Designing a minibinder against a DNA repair methyltransferase

The target is a methylated-DNA--[protein]-cysteine S-methyltransferase from Methanomicrobia, or possibly one domain of it.

Target sequence: MDESETFQEAVLKLVMRIPKGRVTTYGSIATEIKGSVHAARAVGQALARNPRPGVIPCHRVVRSDGDVGGYSRGIAKKIELLRAEGIEIEGRRVKNINEVLFQFSSFSSVETG

Starting binder, 76 residues: SERERRERIRDRIEEIEEEVLEELGLSDIADEIRELFGPYVEDAYIDLVMLGILDPLSEEFREDIREDLEDIIRDR

Co-folded model of the target and the binder:
């Protein structure tokens, strides 16, 4: 029981799997961990307290409507990081989000070497 | 104890649920709404409170739960 993975640990573990140049959504993470998109706000709170923002790529988590959402280092920095990874952003929205959406049911992004 | 603290946090979350559903005038479907919230979302909030990430007495915590419940109501 005390050795079980915390919700935050589960969130951060999934975020580590998002490859450069792709994004996922708070709702997708919530569904993967809890089976319901309604845990998406809890996912956002877990990500706000990311202990290693330079290592764990929480900037790759956005809203399902494409809005980039918040970031512990500020929204401007989040947009900068996403653009550096080749993601097109207009205003504060990911352009054509469905083209860069990462699906957790696939392991190919980890093993594509 | 950790178990007692988790129980108090759960009681606080359920208190917020009850208050919010009453404020929205939805006491007649409260059991249905709680079944869509409780099994999926409560433990996530409990973990975040135990980690010190969320304050269960804060307005932010209450507002997060309210918005979750409103989303559930909208999606049902």
């Amino acid at each position: 029981m005390d050795e079980s993975e915390t919700f935050q640990e589960a969130v951060l573990k999934l975020v580590m799997r998002i490859p450069k140049g792709r994004v996922t959504t708070y709702g997708s993470i919530a569904t993967e961990i809890k089976g319901s998109v309604h845990a998406a706000r809890a996912v956002g709170q877990a990500l706000a307290r990311n202990p290693r923002p330079g290592v764990i790529p929480c900037h790759r988590v956005v809203r399902s409507d494409g809005d980039v959402g918040g970031y512990s280092r500020g929204i401007a920095k989040k947009i900068e990081l996403l653009r550096a990874e080749g993601i097109e952003i207009e205003g504060r929205r990911v352009k054509n989000i469905n083209e860069v959406l990462f699906q957790f049911s696939s392991f190919s992004s980890v093993e594509t070497g | 104890s950790e178990r007692e603290r988790r129980e108090r946090i759960r009681d606080r979350i359920e208190e917020i649920e009850e208050e919010v559903l009453e404020e929205l005038g939805l006491s007649d479907i409260a059991d249905e709404i709680r079944e869509l919230f409780g099994p999926y979302v409560e433990d996530a909030y409990i973990d975040l409170v135990m980690l010190g990430i969320l304050d269960p007495l804060s307005e932010e915590f209450r507002e997060d739960i309210r918005e979750d419940l409103e989303d559930i109501i909208r999606d049902r």

The site is mostly helical, with nonpolar surface at Phe7, Ala39, Ala42 and Ala46, polar groups at Ser36, His38 and Gln45, and positive charges at Lys34, Arg41 and Arg49. The binder meets it with helix 2, helix 3 and the loop between them.

Every effect below comes from comparing predicted interfaces, so structures and outcomes alike are computed, not measured. Each candidate makes one edit to the parent sequence, the best design so far, and is judged against it.

1. The edit p.Asp71Glu lengthens a helix 3 aspartate that forms a salt bridge with the target's Arg41. With it applied, predicted binding is reduced. Glutamate keeps the bridge, so the contacts don't explain the loss, though a longer, more flexible side chain may cost more to hold in place.

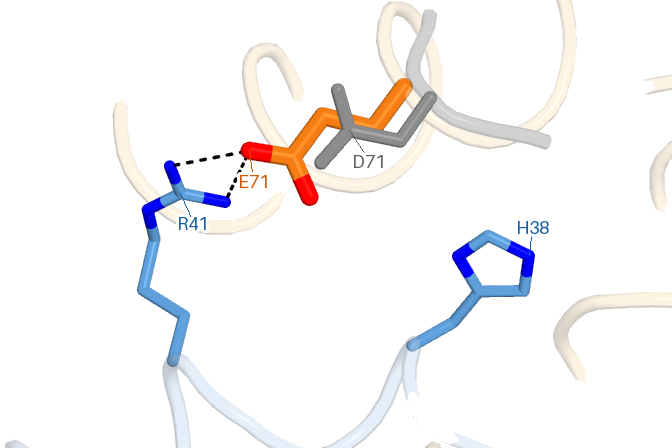
The p.Asp71Glu edit, with the old side chain in gray, the new one in orange, and target residues His38 and Arg41 in blue. These views use one predicted model apiece and draw its polar contacts as dashes; the discussion ignores those that don't recur across predictions.

2. On helix 2, p.Asp47Asn neutralizes a residue that lies against the target's Phe7 and hydrogen bonds to its backbone. The computed verdict: a greatly impaired binder. The candidate cannot be placed reliably on the target. A carboxylate accepts hydrogen bonds more strongly than an amide, which may make it an important anchor here.

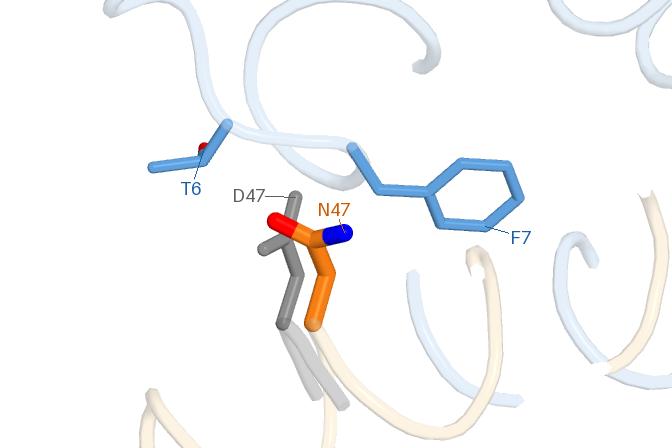
The p.Asp47Asn edit beside target residues Thr6 and Phe7.

3. The edit p.Glu67Asp shortens a helix 3 glutamate that rests against the target's Arg41 and pairs with its charge. The binder is expected to bind about as tightly, and the parent sequence stays. Aspartate keeps both interactions and adds a backbone hydrogen bond with Arg41, suggesting that either acid fits.

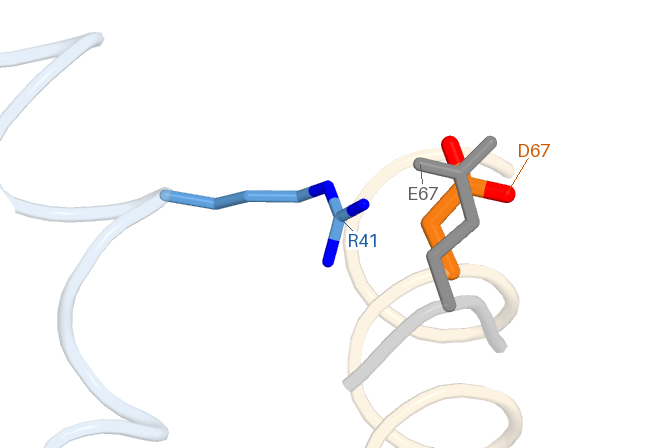
The p.Glu67Asp edit beside the target's Arg41.

4. Also on helix 3, p.Asp64Phe puts an aromatic ring in place of an aspartate that hydrogen bonds to the target's Gln45. With this edit, predicted binding is enhanced, and the candidate becomes the parent sequence. Phe64 lies against Gln45, while the binder's Glu60 loses its own hydrogen bond to that residue and Ile53 leaves the target's Gln8. Covering Gln45 with a broad ring may be worth more than hydrogen bonds that compete with water.

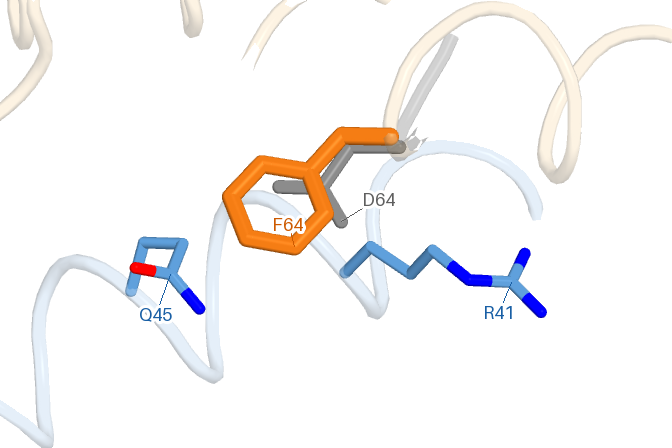
The p.Asp64Phe edit with target residues Arg41 and Gln45.

5. The edit p.Asp43Trp enlarges a helix 2 residue that only grazes the target's Lys34. The modelled verdict: a much weaker binder. Tryptophan reaches the target's Phe7, Ile33 and Lys34, and the binder's Tyr40 now meets Lys34 too. The added contact may come at the price of crowding, or of losing a negative charge near the lysine.

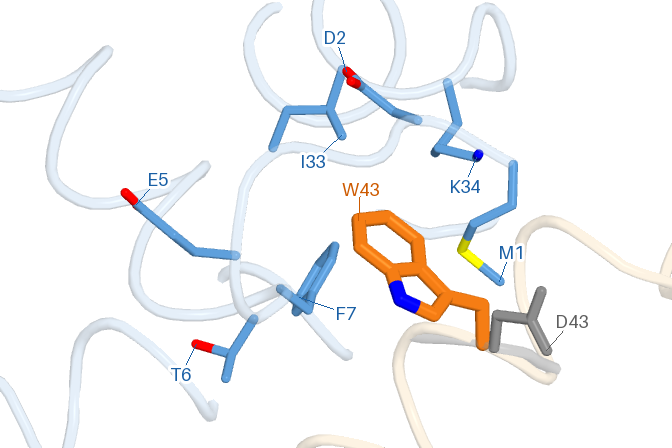
The p.Asp43Trp edit among target residues including Phe7, Ile33 and Lys34.

6. In the binder's loop, p.Leu54Tyr replaces a leucine that touches the target's Gln45. This candidate is expected to bind far less tightly. Tyrosine still meets Gln45, and the binder's Leu48 and Phe64 gain contacts, but Asp71 loses its bridge to the target's Arg41 and Asp75 leaves the target's His38. The larger ring may shift how helix 3 sits.

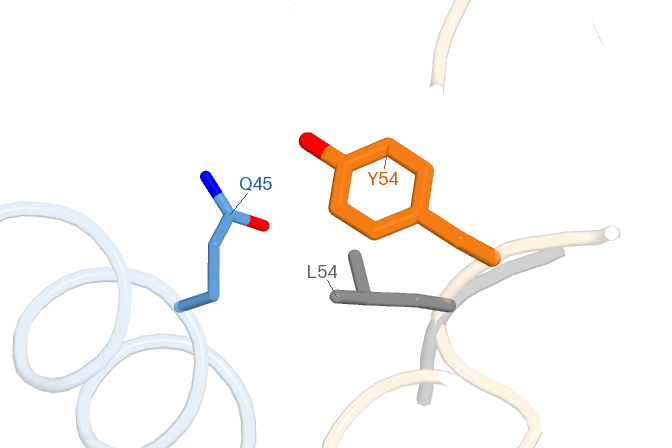
The p.Leu54Tyr edit beside the target's Gln45.

7. Next door, p.Ile53Ser puts a small polar residue where isoleucine leans on the target's Arg49. With it applied, predicted binding is sharply reduced. Serine stays in touch with Arg49 and adds a backbone hydrogen bond, which probably cannot replace isoleucine's nonpolar bulk against the arginine.

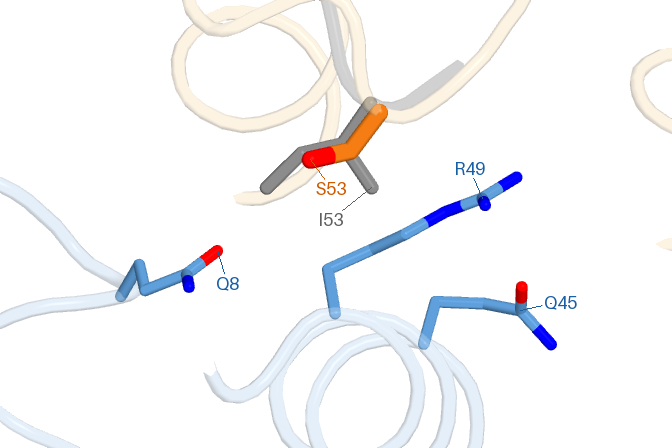
The p.Ile53Ser edit with target residues Gln8, Gln45 and Arg49.

8. The edit p.Ile72Val trims one carbon from a helix 3 residue that sits against the target's His38. The computed verdict: an impaired binder. Valine still reaches His38, but probably fills the space beside the ring less completely.

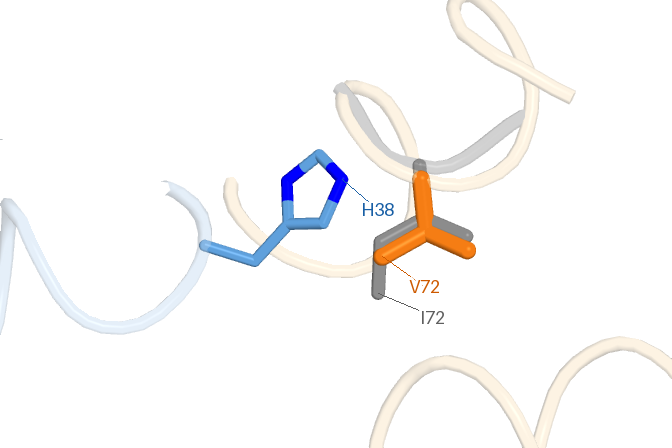
The p.Ile72Val edit beside the target's His38.

9. The edit p.Phe64Val swaps the ring lying on the target's Gln45 for a small branched side chain. The binder is expected to bind much less tightly. Valine touches the target's Arg41 instead, and the binder's Asp75 loses contact with the target's His38. Being nonpolar is apparently not enough without the reach to cover Gln45.

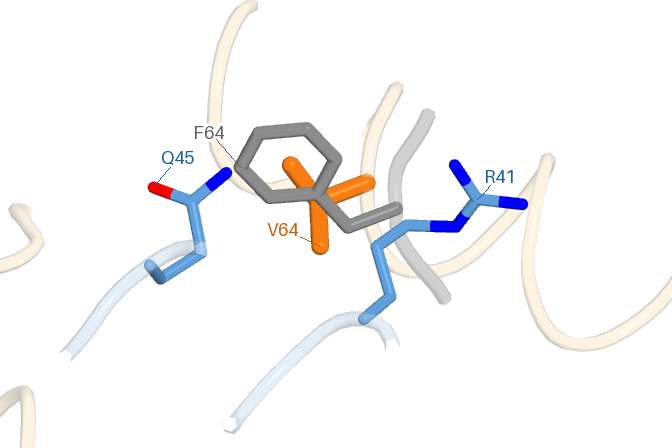
The p.Phe64Val edit with target residues Arg41 and Gln45.

10. The edit p.Glu67Ile removes one of the acids paired with the target's Arg41. With it applied, modelled binding is reduced. Isoleucine touches the arginine but cannot form a salt bridge, and the binder's Asp71 loses its bridge as well. Since aspartate is tolerated here, charge seems to matter more than length.

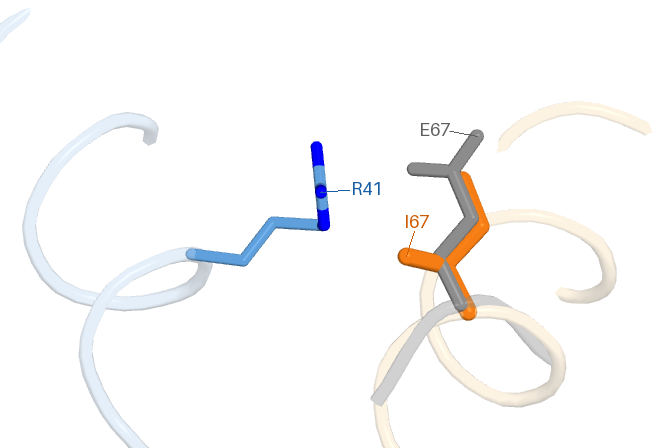
The p.Glu67Ile edit beside the target's Arg41.

11. On helix 2, p.Tyr40Ile replaces a tyrosine resting on the target's Ser36. The predicted verdict: a weaker binder. Isoleucine touches both Ser36 and Lys34 on the target, so the contacts offer no clear explanation. Tyrosine's flat ring may simply suit this surface better.

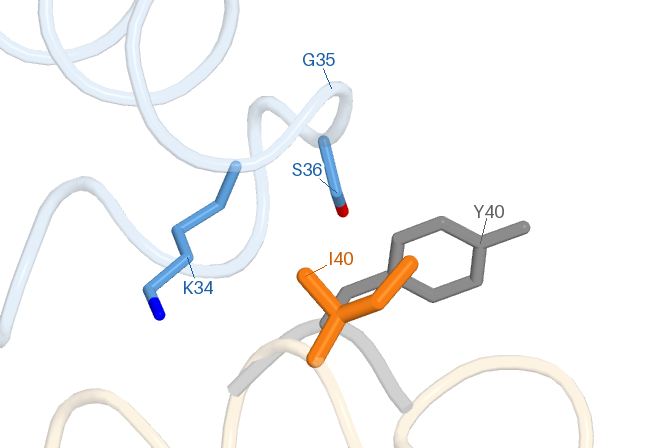
The p.Tyr40Ile edit with target residues Lys34, Gly35 and Ser36.

12. The edit p.Ile72Phe brings an aromatic ring to the position touching the target's His38. The binder is expected to bind far less tightly. No dependable bound arrangement emerges, perhaps because the ring is too large for the space isoleucine occupies.

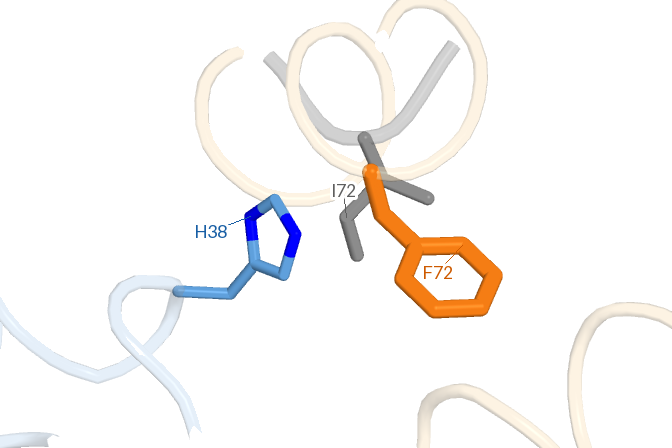
The p.Ile72Phe edit beside the target's His38.

13. At the same contact with the target's His38, p.Ile72Ser introduces a small polar side chain. With it applied, predicted binding is greatly reduced. The binder's placement is again uncertain. Taken with valine and phenylalanine, this suggests a need for a nonpolar residue of closely matched size and shape.

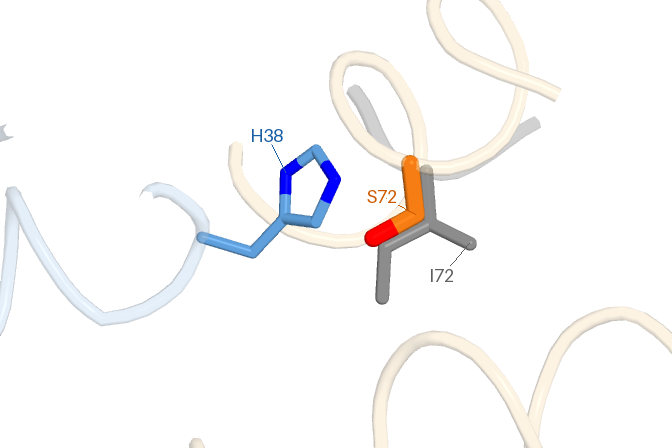
The p.Ile72Ser edit beside the target's His38.

14. The edit p.Tyr40Asn exchanges the ring on the target's Ser36 for a short amide. The computed verdict: an impaired binder. Asparagine leaves Ser36 to touch the target's Lys34 and hydrogen bond to its backbone, while the binder's Asp75 parts from the target's His38. The new bond apparently does not repay what is lost.

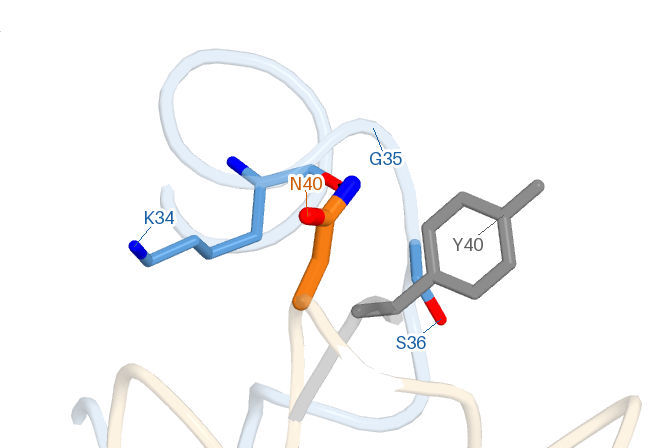
The p.Tyr40Asn edit with target residues Lys34, Gly35 and Ser36.

15. The edit p.Asp71His puts a mostly neutral ring in place of an acid bridged to the target's Arg41. This candidate is expected to bind much less tightly. The modelled complex is too uncertain to read contacts from. Lost charge and added bulk could both contribute, and the glutamate result hints that size matters even when charge is kept.

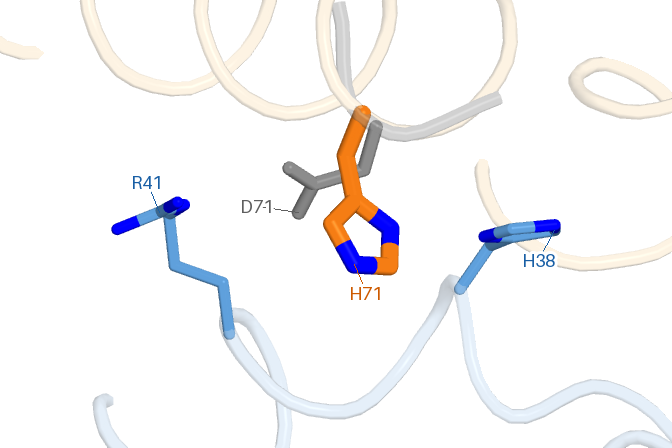
The p.Asp71His edit with target residues His38 and Arg41.

16. The edit p.Tyr40His offers a smaller ring where tyrosine meets the target's Ser36. With it applied, predicted binding falls steeply. Histidine loses Ser36 and only brushes the target's Lys34, so aromatic character alone seems insufficient without tyrosine's size and reach.

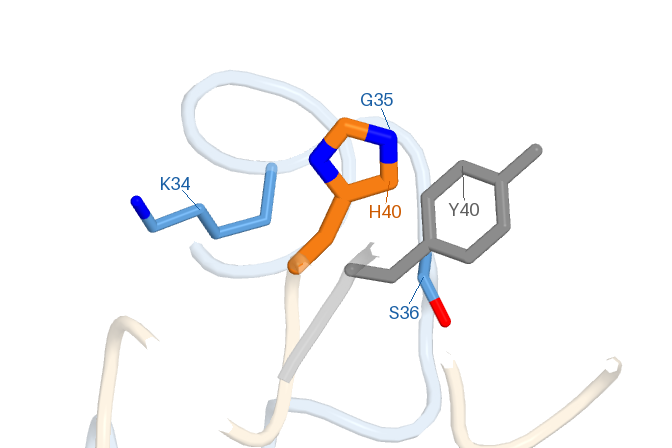
The p.Tyr40His edit with target residues Lys34, Gly35 and Ser36.

17. The edit p.Phe64Gln replaces the ring on the target's Gln45 with a flexible amide. The modelled verdict: a weaker binder. Glutamine touches the target's Arg41 and Gln45, hydrogen bonding to Gln45 and to the Arg41 backbone. As with the original aspartate, polar bonds here seem to be worth less than a broad nonpolar face.

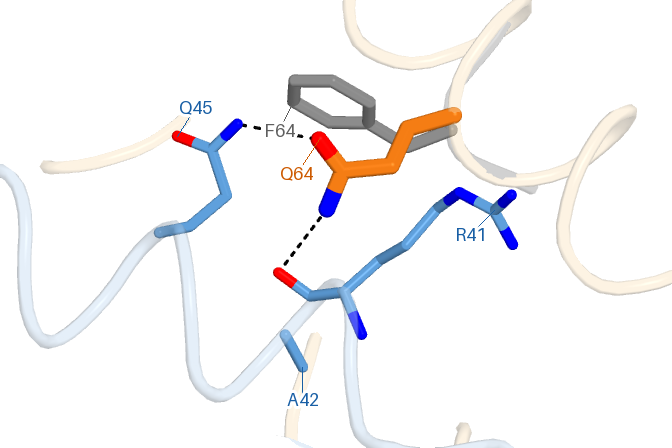
The p.Phe64Gln edit with target residues Arg41, Ala42 and Gln45.

18. The edit p.Glu63Arg reverses the charge of a helix 3 residue that has no lasting contact with the target. The binder is expected to bind more tightly, and this candidate becomes the parent sequence. Arg63 makes no consistent contact either. Its neighbor Phe64 now touches the target's Arg41, but that also happens in several losing candidates, so the contacts don't explain the gain. One possibility is that arginine steadies a very acidic helix.

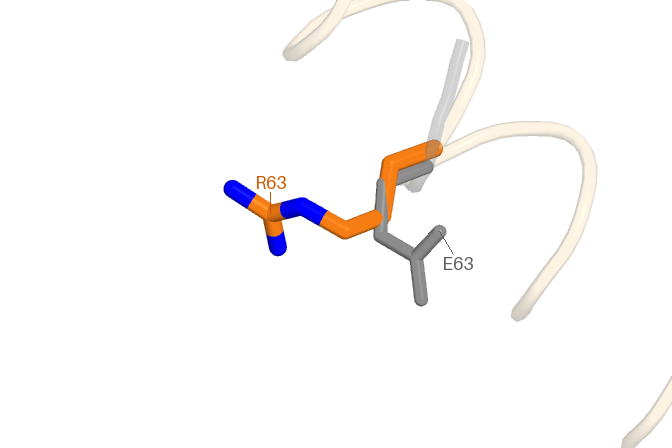
The p.Glu63Arg edit, with no target residue close enough to show.

The best design carries p.Asp64Phe and p.Glu63Arg. It is predicted to bind far better than the starting binder, with a confidently modelled interface.

Final sequence: SERERRERIRDRIEEIEEEVLEELGLSDIADEIRELFGPYVEDAYIDLVMLGILDPLSEEFRRFIREDLEDIIRDR

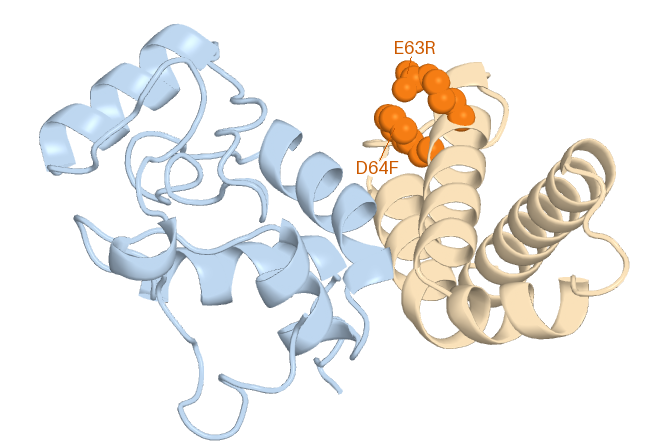
The final complex, with the target in pale blue, the binder in pale orange, and the side chains from p.Asp64Phe and p.Glu63Arg as orange spheres.

So what does this target want from a binder? On helix 3, the predictions favor acids around the target's Arg41: either acid at binder position 67 and aspartate at 71, alongside the untested Asp68. They also favor phenylalanine at 64 over the target's Gln45, isoleucine at 72 against the target's His38, and arginine over glutamate at 63, just outside the interface.

On helix 2 and the loop, they favor the binder's Tyr40, Asp47, Ile53 and Leu54, which meet the target's Ser36, Phe7 backbone, Arg49 and Gln45 respectively. The binder's Val41, Ala44, Tyr45 and Leu48 cover the nonpolar part of the site, though no candidate tests them.

The predictions argue against neutralizing binder positions 47, 67 or 71, putting large rings at 43, 54 or 72, and shrinking the side chains at 40, 53, 64 or 72. At 40, 53 and 64, a well-fitted, largely nonpolar side chain is favored even over a polar one that makes a hydrogen bond.